Engineer: The target is bacterial cytochrome c-552: MRRLLPFIFLAGLFALGQSPGAKLYSANCQSCHQATGQGIPGAFPPLTHLDKVVQAKGGREYLIRVVLYGLQGPLTVEGKTYNGVMPPFRQLKDEEVANLLNHVLATFAKSKAKPITAQEVKAQRAKPLSPQEVLKSRPPVK

The starting binder is a nanobody: DVQLQESGGGLVQAGGSLRLSCAASGSVSSILMMGWWRQAPGKEREFVARILNDGDTILADSVKGRFTISIDSAENTLALQMNRLKPEDTAVYYCFAIRSRVYWGQGTQVTVSS

Modelled complex:
């Protein structure tokens, strides 16, 4: 039983769980969207549907805008309406926004989409929108 | 920056009432959302209620009909009126606010005895 040691396995798991995107999610998003991105019914939408969003035309740009500029107003996620406010996170660097979104998409939405790039974030930072205008730019998904 | 300070917690018998307050100071005119979360020992934080700057409110299903959230604009204070309290409502209650980021208070203990 020399190295059936959970400590080595736990050390590896701990290192995996400390990715930059996971840290950014924990610090900025988890209190509202919860540990597994499940949200809170009626108050904060789940993040598990975002594969459909990111795959839609304009969806990558939309998700970047949501993080940069926030989101305000009613939106329907899988037949349920959410009316709320998501704050902007403009203070995050372009690479940090990309890392955060890629963590959310891979981990909670199980998306196979190409990773969001810092260049895509930079492009959206040049086009500021109000949180209401961001909502209007949402691609047609449920 | 926003600073949040909770008060009004304490010990109460089941069926009783408490009113929590959260005083907001700093850049309060630009706050977009305020609300309450709670944490019982050994559990994750649980959403209780939130109110938007336009007055729209949502309460968690577990507290609907018993709790009311409101803002006193004269004192820049958020309130949570908690009626018909149950032992399951025992937790530390945290005020939060959203402006440029999420701000949290230090929490106030509510204990409901059977």
């Amino acid at each position: 039983m020399r190295r059936l040691l959970p400590f080595i396995f736990l050390a590896g798991l701990f290192a995996l769980g400390q990715s930059p995107g996971a840290k950014l999610y924990s610090a900025n998003c988890q209190s509202c969207h919860q540990a597994t991105g499940q949200g809170i019914p009626g108050a904060f939408p789940p993040l598990t549907h975002l594969d459909k969003v990111v795959q839609a035309k304009g969806g990558r740009e939309y998700l970047i805008r949501v993080v940069l500029y926030g989101l305000q107003g009613p939106l329907t996620v899988e037949g349920k309406t959410y009316n709320g406010v998501m704050p902007p996170f403009r203070q995050l660097k372009d690479e940090e926004v990309a890392n955060l979104l890629n963590h959310v998409l891979a981990t909670f939405a199980k998306s196979k989409a190409k990773p969001i790039t810092a260049q895509e974030v930079k492009a959206q930072r040049a086009k500021p929108l109000s949180p209401q205008e961001v909502l209007k730019s949402r691609p047609p998904v449920k | 920056d926003v600073q949040l300070q909770e008060s009004g917690g304490g010990l109460v018998q089941a069926g009783g009432s408490l009113r929590l307050s959260c005083a907001a100071s700093g850049s309060v005119s630009s706050i977009l959302m305020m609300g309450w979360w709670r944490q019982a020992p050994g559990k994750e934080r649980e959403f209780v209620a939130r109110i938007l700057n336009d007055g729209d409110t949502i309460l968690a299903d577990s507290v609907k009909g018993r709790f009311t959230i409101s803002i006193d604009s004269a004192e820049n204070t958020l309130a949570l009126q908690m009626n018909r309290l149950k032992p399951e409502d025992t937790a530390v209650y945290y005020c939060f606010a959203i402006r440029s980021r999420v701000y949290w208070g230090q929490g106030t203990q509510v204990t409901v005895s059977s």

Where do they meet?

Analyst: The site spans the target's helical S31 and C32, loop residues I40 to F44, and a strand and loop from N83 to P87. The nanobody's framework residues W37, F47 and W104 cover the helix and the first loop, while its CDR loops reach G42 to F44 and N83 to P87. Numbering is sequential along each chain, not by an antibody scheme. All structures and binding effects here are computed, not measured.

Engineer: What does the first trial, L52Y in CDR2, do?

Analyst: It is predicted to diminish binding. Leucine rests against target G84, whereas with tyrosine the complex has no reliable modelled arrangement. The ring may fit poorly there. The starting design remains the current lead.

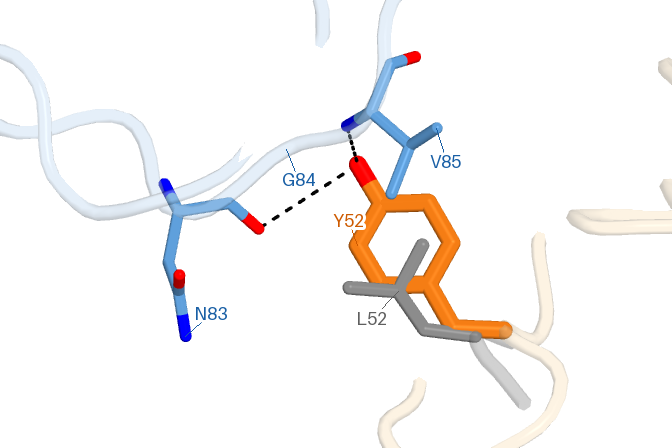
L52Y beside target N83, G84 and V85, with the old side chain gray, the new one orange and target residues blue. Only one of the repeated predictions is pictured each time, with dashes for its possible hydrogen bonds; the description keeps to bonds found in a majority of the models.

Engineer: What about R50H with I58L, both in CDR2?

Analyst: The pair is predicted to be tolerated, without gain, and is not kept. R50 hydrogen-bonds to the backbone of target N83, while histidine lies against A43 instead. Leucine at 58 touches target G42 and A43, as isoleucine does. Their separate effects are unknown.

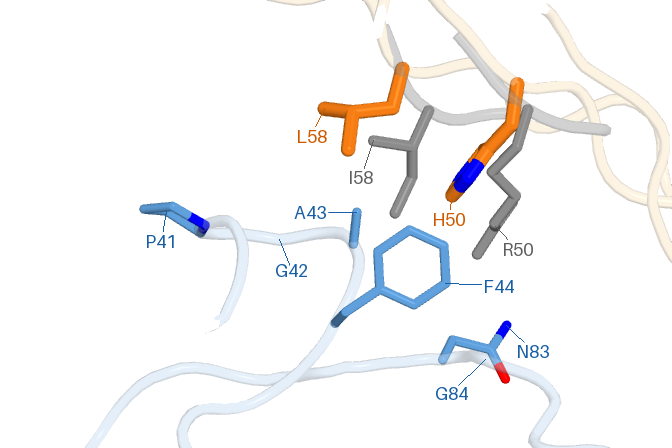
R50H and I58L with target P41 to F44, N83 and G84.

Engineer: And S100N, in CDR3?

Analyst: Affinity is expected to stay about the same, so serine remains. It only grazes target P88, and asparagine merely brushes P87 and P88, probably too lightly to matter.

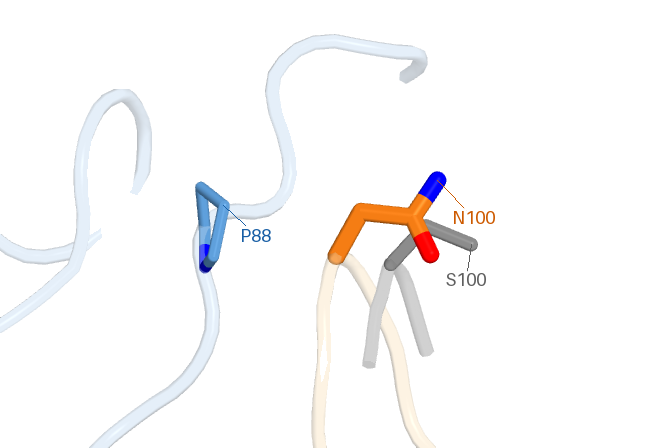
S100N near target P88.

Engineer: How does D56L in CDR2 fare together with I98L in CDR3?

Analyst: That design is expected to be a weaker binder and is dropped. Beforehand, D56 has no lasting target contact and I98 sits against target P87. Afterwards the binder cannot be placed with confidence, and neither substitution can be blamed alone.

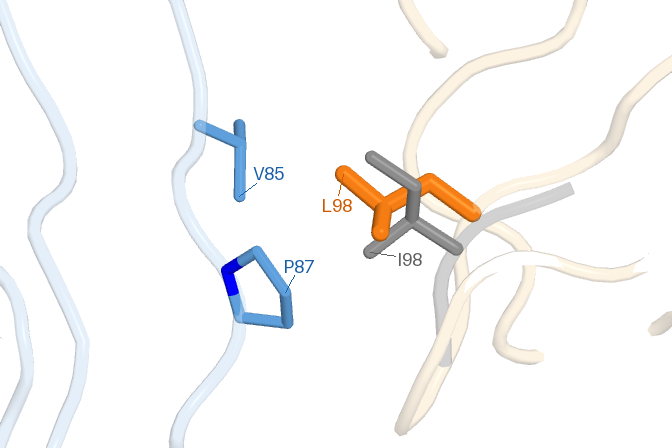
I98L with target V85 and P87.

Engineer: What happens with I58V and S100D?

Analyst: Together they are predicted to boost binding greatly, and this becomes the current lead. Valine, one carbon smaller, keeps the contacts with target G42 and A43, while aspartate skims P88 as serine does. Elsewhere, binder L32 gains packing against target Q72, and binder F96 against target C32. The nanobody may settle more snugly, but the credit cannot be divided between the substitutions.

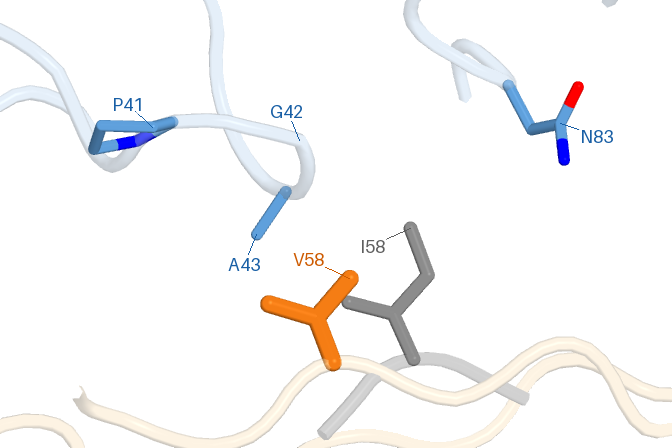
I58V with target P41, G42, A43 and N83.

Engineer: How about R99S in CDR3?

Analyst: It is expected to enhance affinity and is carried forward. Arginine has no stable partner on the target, and serine just grazes P88. Binder framework residue E44 gains a hydrogen bond to target Q30, although F96 loses its contact with target C32. Removing a long, charged side chain may therefore help indirectly.

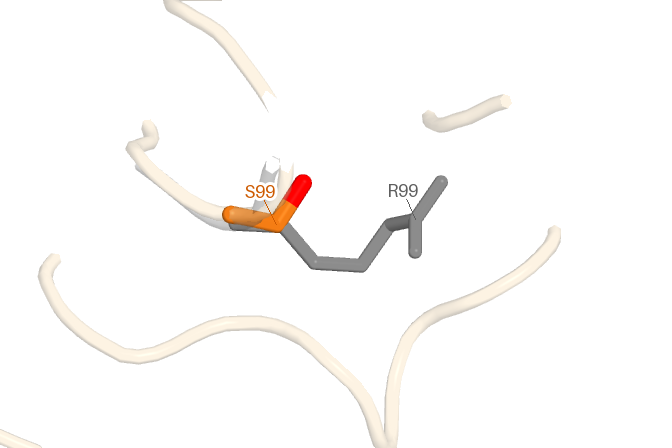
R99S, with no target residue near enough to be drawn.

Engineer: What does D56R do?

Analyst: It is predicted to be severely damaging, so aspartate stays. Aspartate hardly reaches target N83, while arginine both packs against it and hydrogen-bonds to it. Binder W37 and F47 also gain packing, on target I40 and A43 respectively. However, hydrogen bonds disappear from binder W37 to the target's S31 backbone and from E44 to target Q30. The new contacts seem to come at the expense of the hold on the helix.

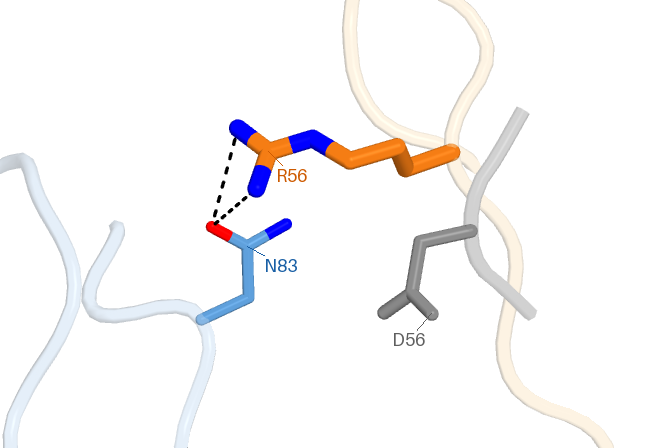
D56R beside target N83.

Engineer: And R50I?

Analyst: Predicted binding is essentially unchanged, and the current lead stands. In that design, R50 hydrogen-bonds to the backbone of target G42 and leans on A43. Isoleucine gives up the bond but touches A43 and F44, and binder F96 regains target C32. Nonpolar packing may offset the lost bond.

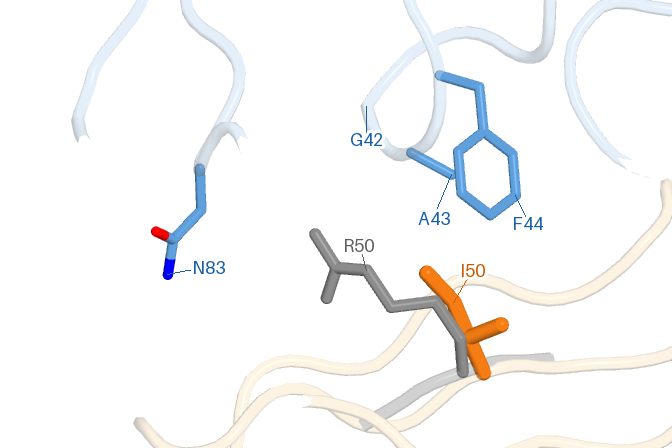
R50I with target G42, A43, F44 and N83.

Engineer: What comes of I98F?

Analyst: This variant is predicted to bind far more weakly and is set aside. The ring keeps isoleucine's contact with target P87 and adds C32, while binder L52 picks up target V85. But binder M33 loses V85, and R50 loses its bond to target G42. The added bulk plausibly shifts other parts of the interface.

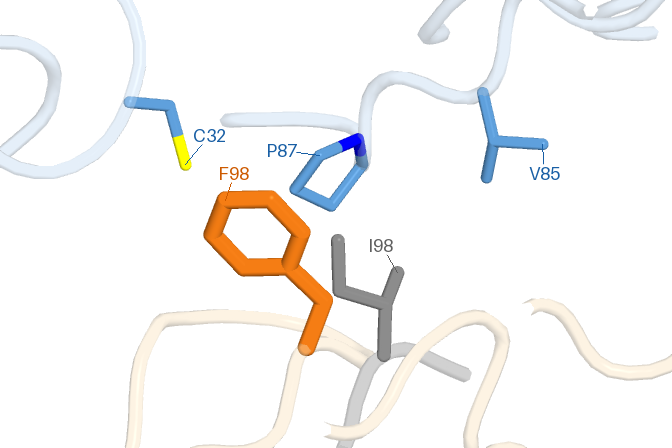
I98F with target C32, V85 and P87.

Engineer: How does L52S fare?

Analyst: It is expected to reduce affinity sharply, so leucine stays. In the current lead L52 lies against target N83, and with serine no dependable binding geometry emerges. A small polar side chain probably cannot supply that packing.

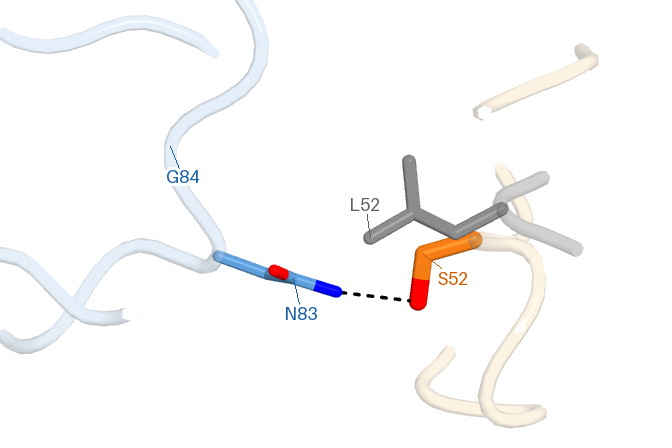
L52S near target N83 and G84.

Engineer: What about V58L?

Analyst: It is predicted to diminish binding greatly and is not adopted. Leucine still touches target G42 and A43, and binder M33 and W37 gain contacts with target G84 and I40 respectively. Yet the hydrogen bonds from binder W37, E44 and R50 all vanish. A longer side chain against this loop may push the binder out of register. The earlier tolerated leucine replaced isoleucine, alongside R50H, in a different background.

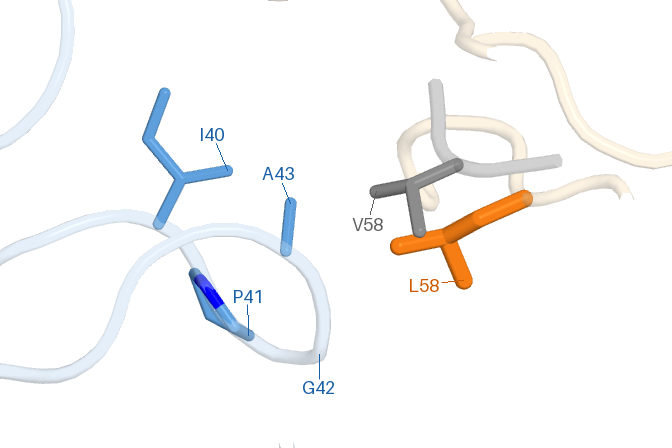
V58L with target I40 to A43.

Engineer: And V58A?

Analyst: This is expected to be a much weaker binder too, so valine remains. Alanine keeps target A43 but no longer reaches G42, and binder F47 gains contact with A43. Glycine has no side chain to meet a partner halfway, so alanine may simply be too short.

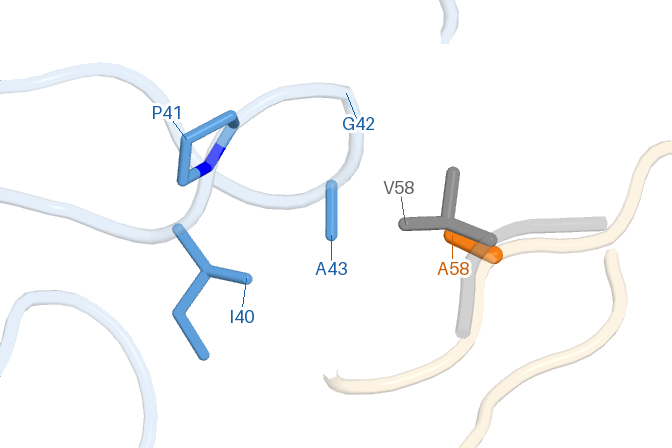
V58A with target I40 to A43.

Engineer: What does R50M do?

Analyst: It is predicted to be highly damaging, and arginine is retained. Methionine trades the bond to target G42 for packing on A43 and F44, just as the tolerated isoleucine does, so local contacts do not explain the difference. The cause may lie farther off: binder W37 gains target I40, but the hydrogen bonds to target S31 and Q30 are lost.

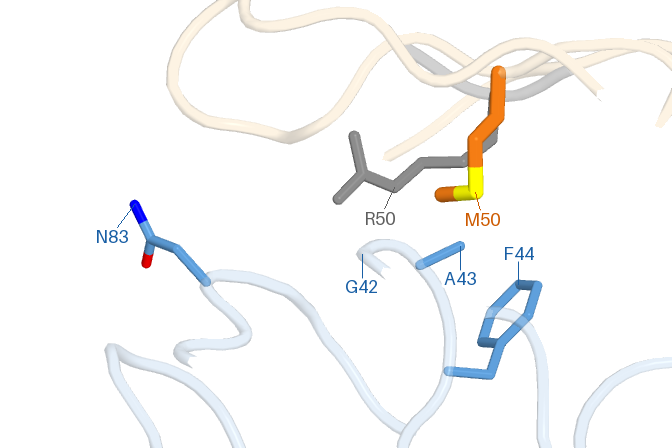
R50M with target G42, A43, F44 and N83.

Engineer: How about V102K in CDR3?

Analyst: It is predicted to be advantageous and joins the current lead. Valine scarcely meets target P87, whereas lysine hydrogen-bonds to the backbone of target N28. Its long, flexible chain ends in an amine suited to a backbone carbonyl, which probably adds an anchor on the helix.

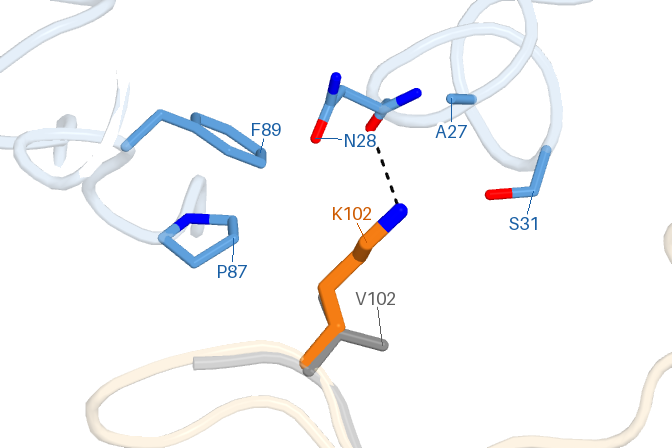
V102K with target A27, N28, S31, P87 and F89.

Engineer: And L52K?

Analyst: The variant is predicted to bind much more weakly and is not kept. Lysine packs against target N83 as leucine does and adds a hydrogen bond to its backbone, so the contacts do not account for the result. One possibility is the cost of partly burying a charge.

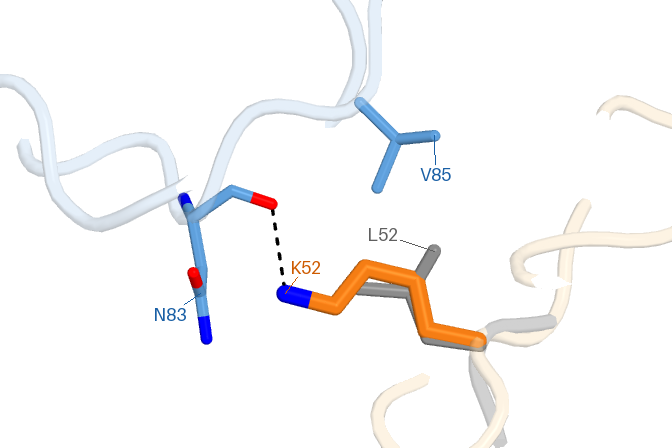
L52K near target N83 and V85.

Engineer: Which design comes out best overall?

Analyst: The one carrying I58V, R99S, S100D and V102K. It is predicted to bind far more tightly than the start, with a confidently modelled interface. Its sequence is: DVQLQESGGGLVQAGGSLRLSCAASGSVSSILMMGWWRQAPGKEREFVARILNDGDTVLADSVKGRFTISIDSAENTLALQMNRLKPEDTAVYYCFAISDRKYWGQGTQVTVSS

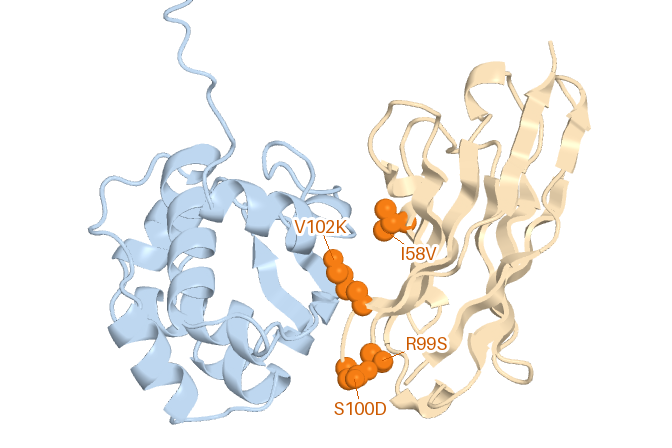
The final complex, with the target pale blue, the binder pale orange and the side chains changed by I58V, R99S, S100D and V102K as orange spheres.

Engineer: What does this target want from a binder?

Analyst: The predictions favor a largely nonpolar face held by hydrogen bonds. Binder M33, F47 and V58 cover the target's I40 to F44 loop, L32 and I98 meet V85, and F96 and W104 rest on the helix. Binder W37, E44 and K102 bond to that helix at S31, Q30 and N28. Every trial that loses the S31 and Q30 bonds fares much worse.

On the binder, the predictions favor valine at 58, leucine at 52, isoleucine at 98, a small serine at 99 and a long hydrogen-bond donor at 102. Aspartate at 100 is supported only together with V58. Position 50 accepts arginine or isoleucine, but not methionine. They argue against leucine or alanine in place of V58, an aromatic ring at 98, arginine at 56, and tyrosine, serine or lysine at 52. A new contact appears worthwhile only when the existing anchors survive, and even then it guarantees no gain.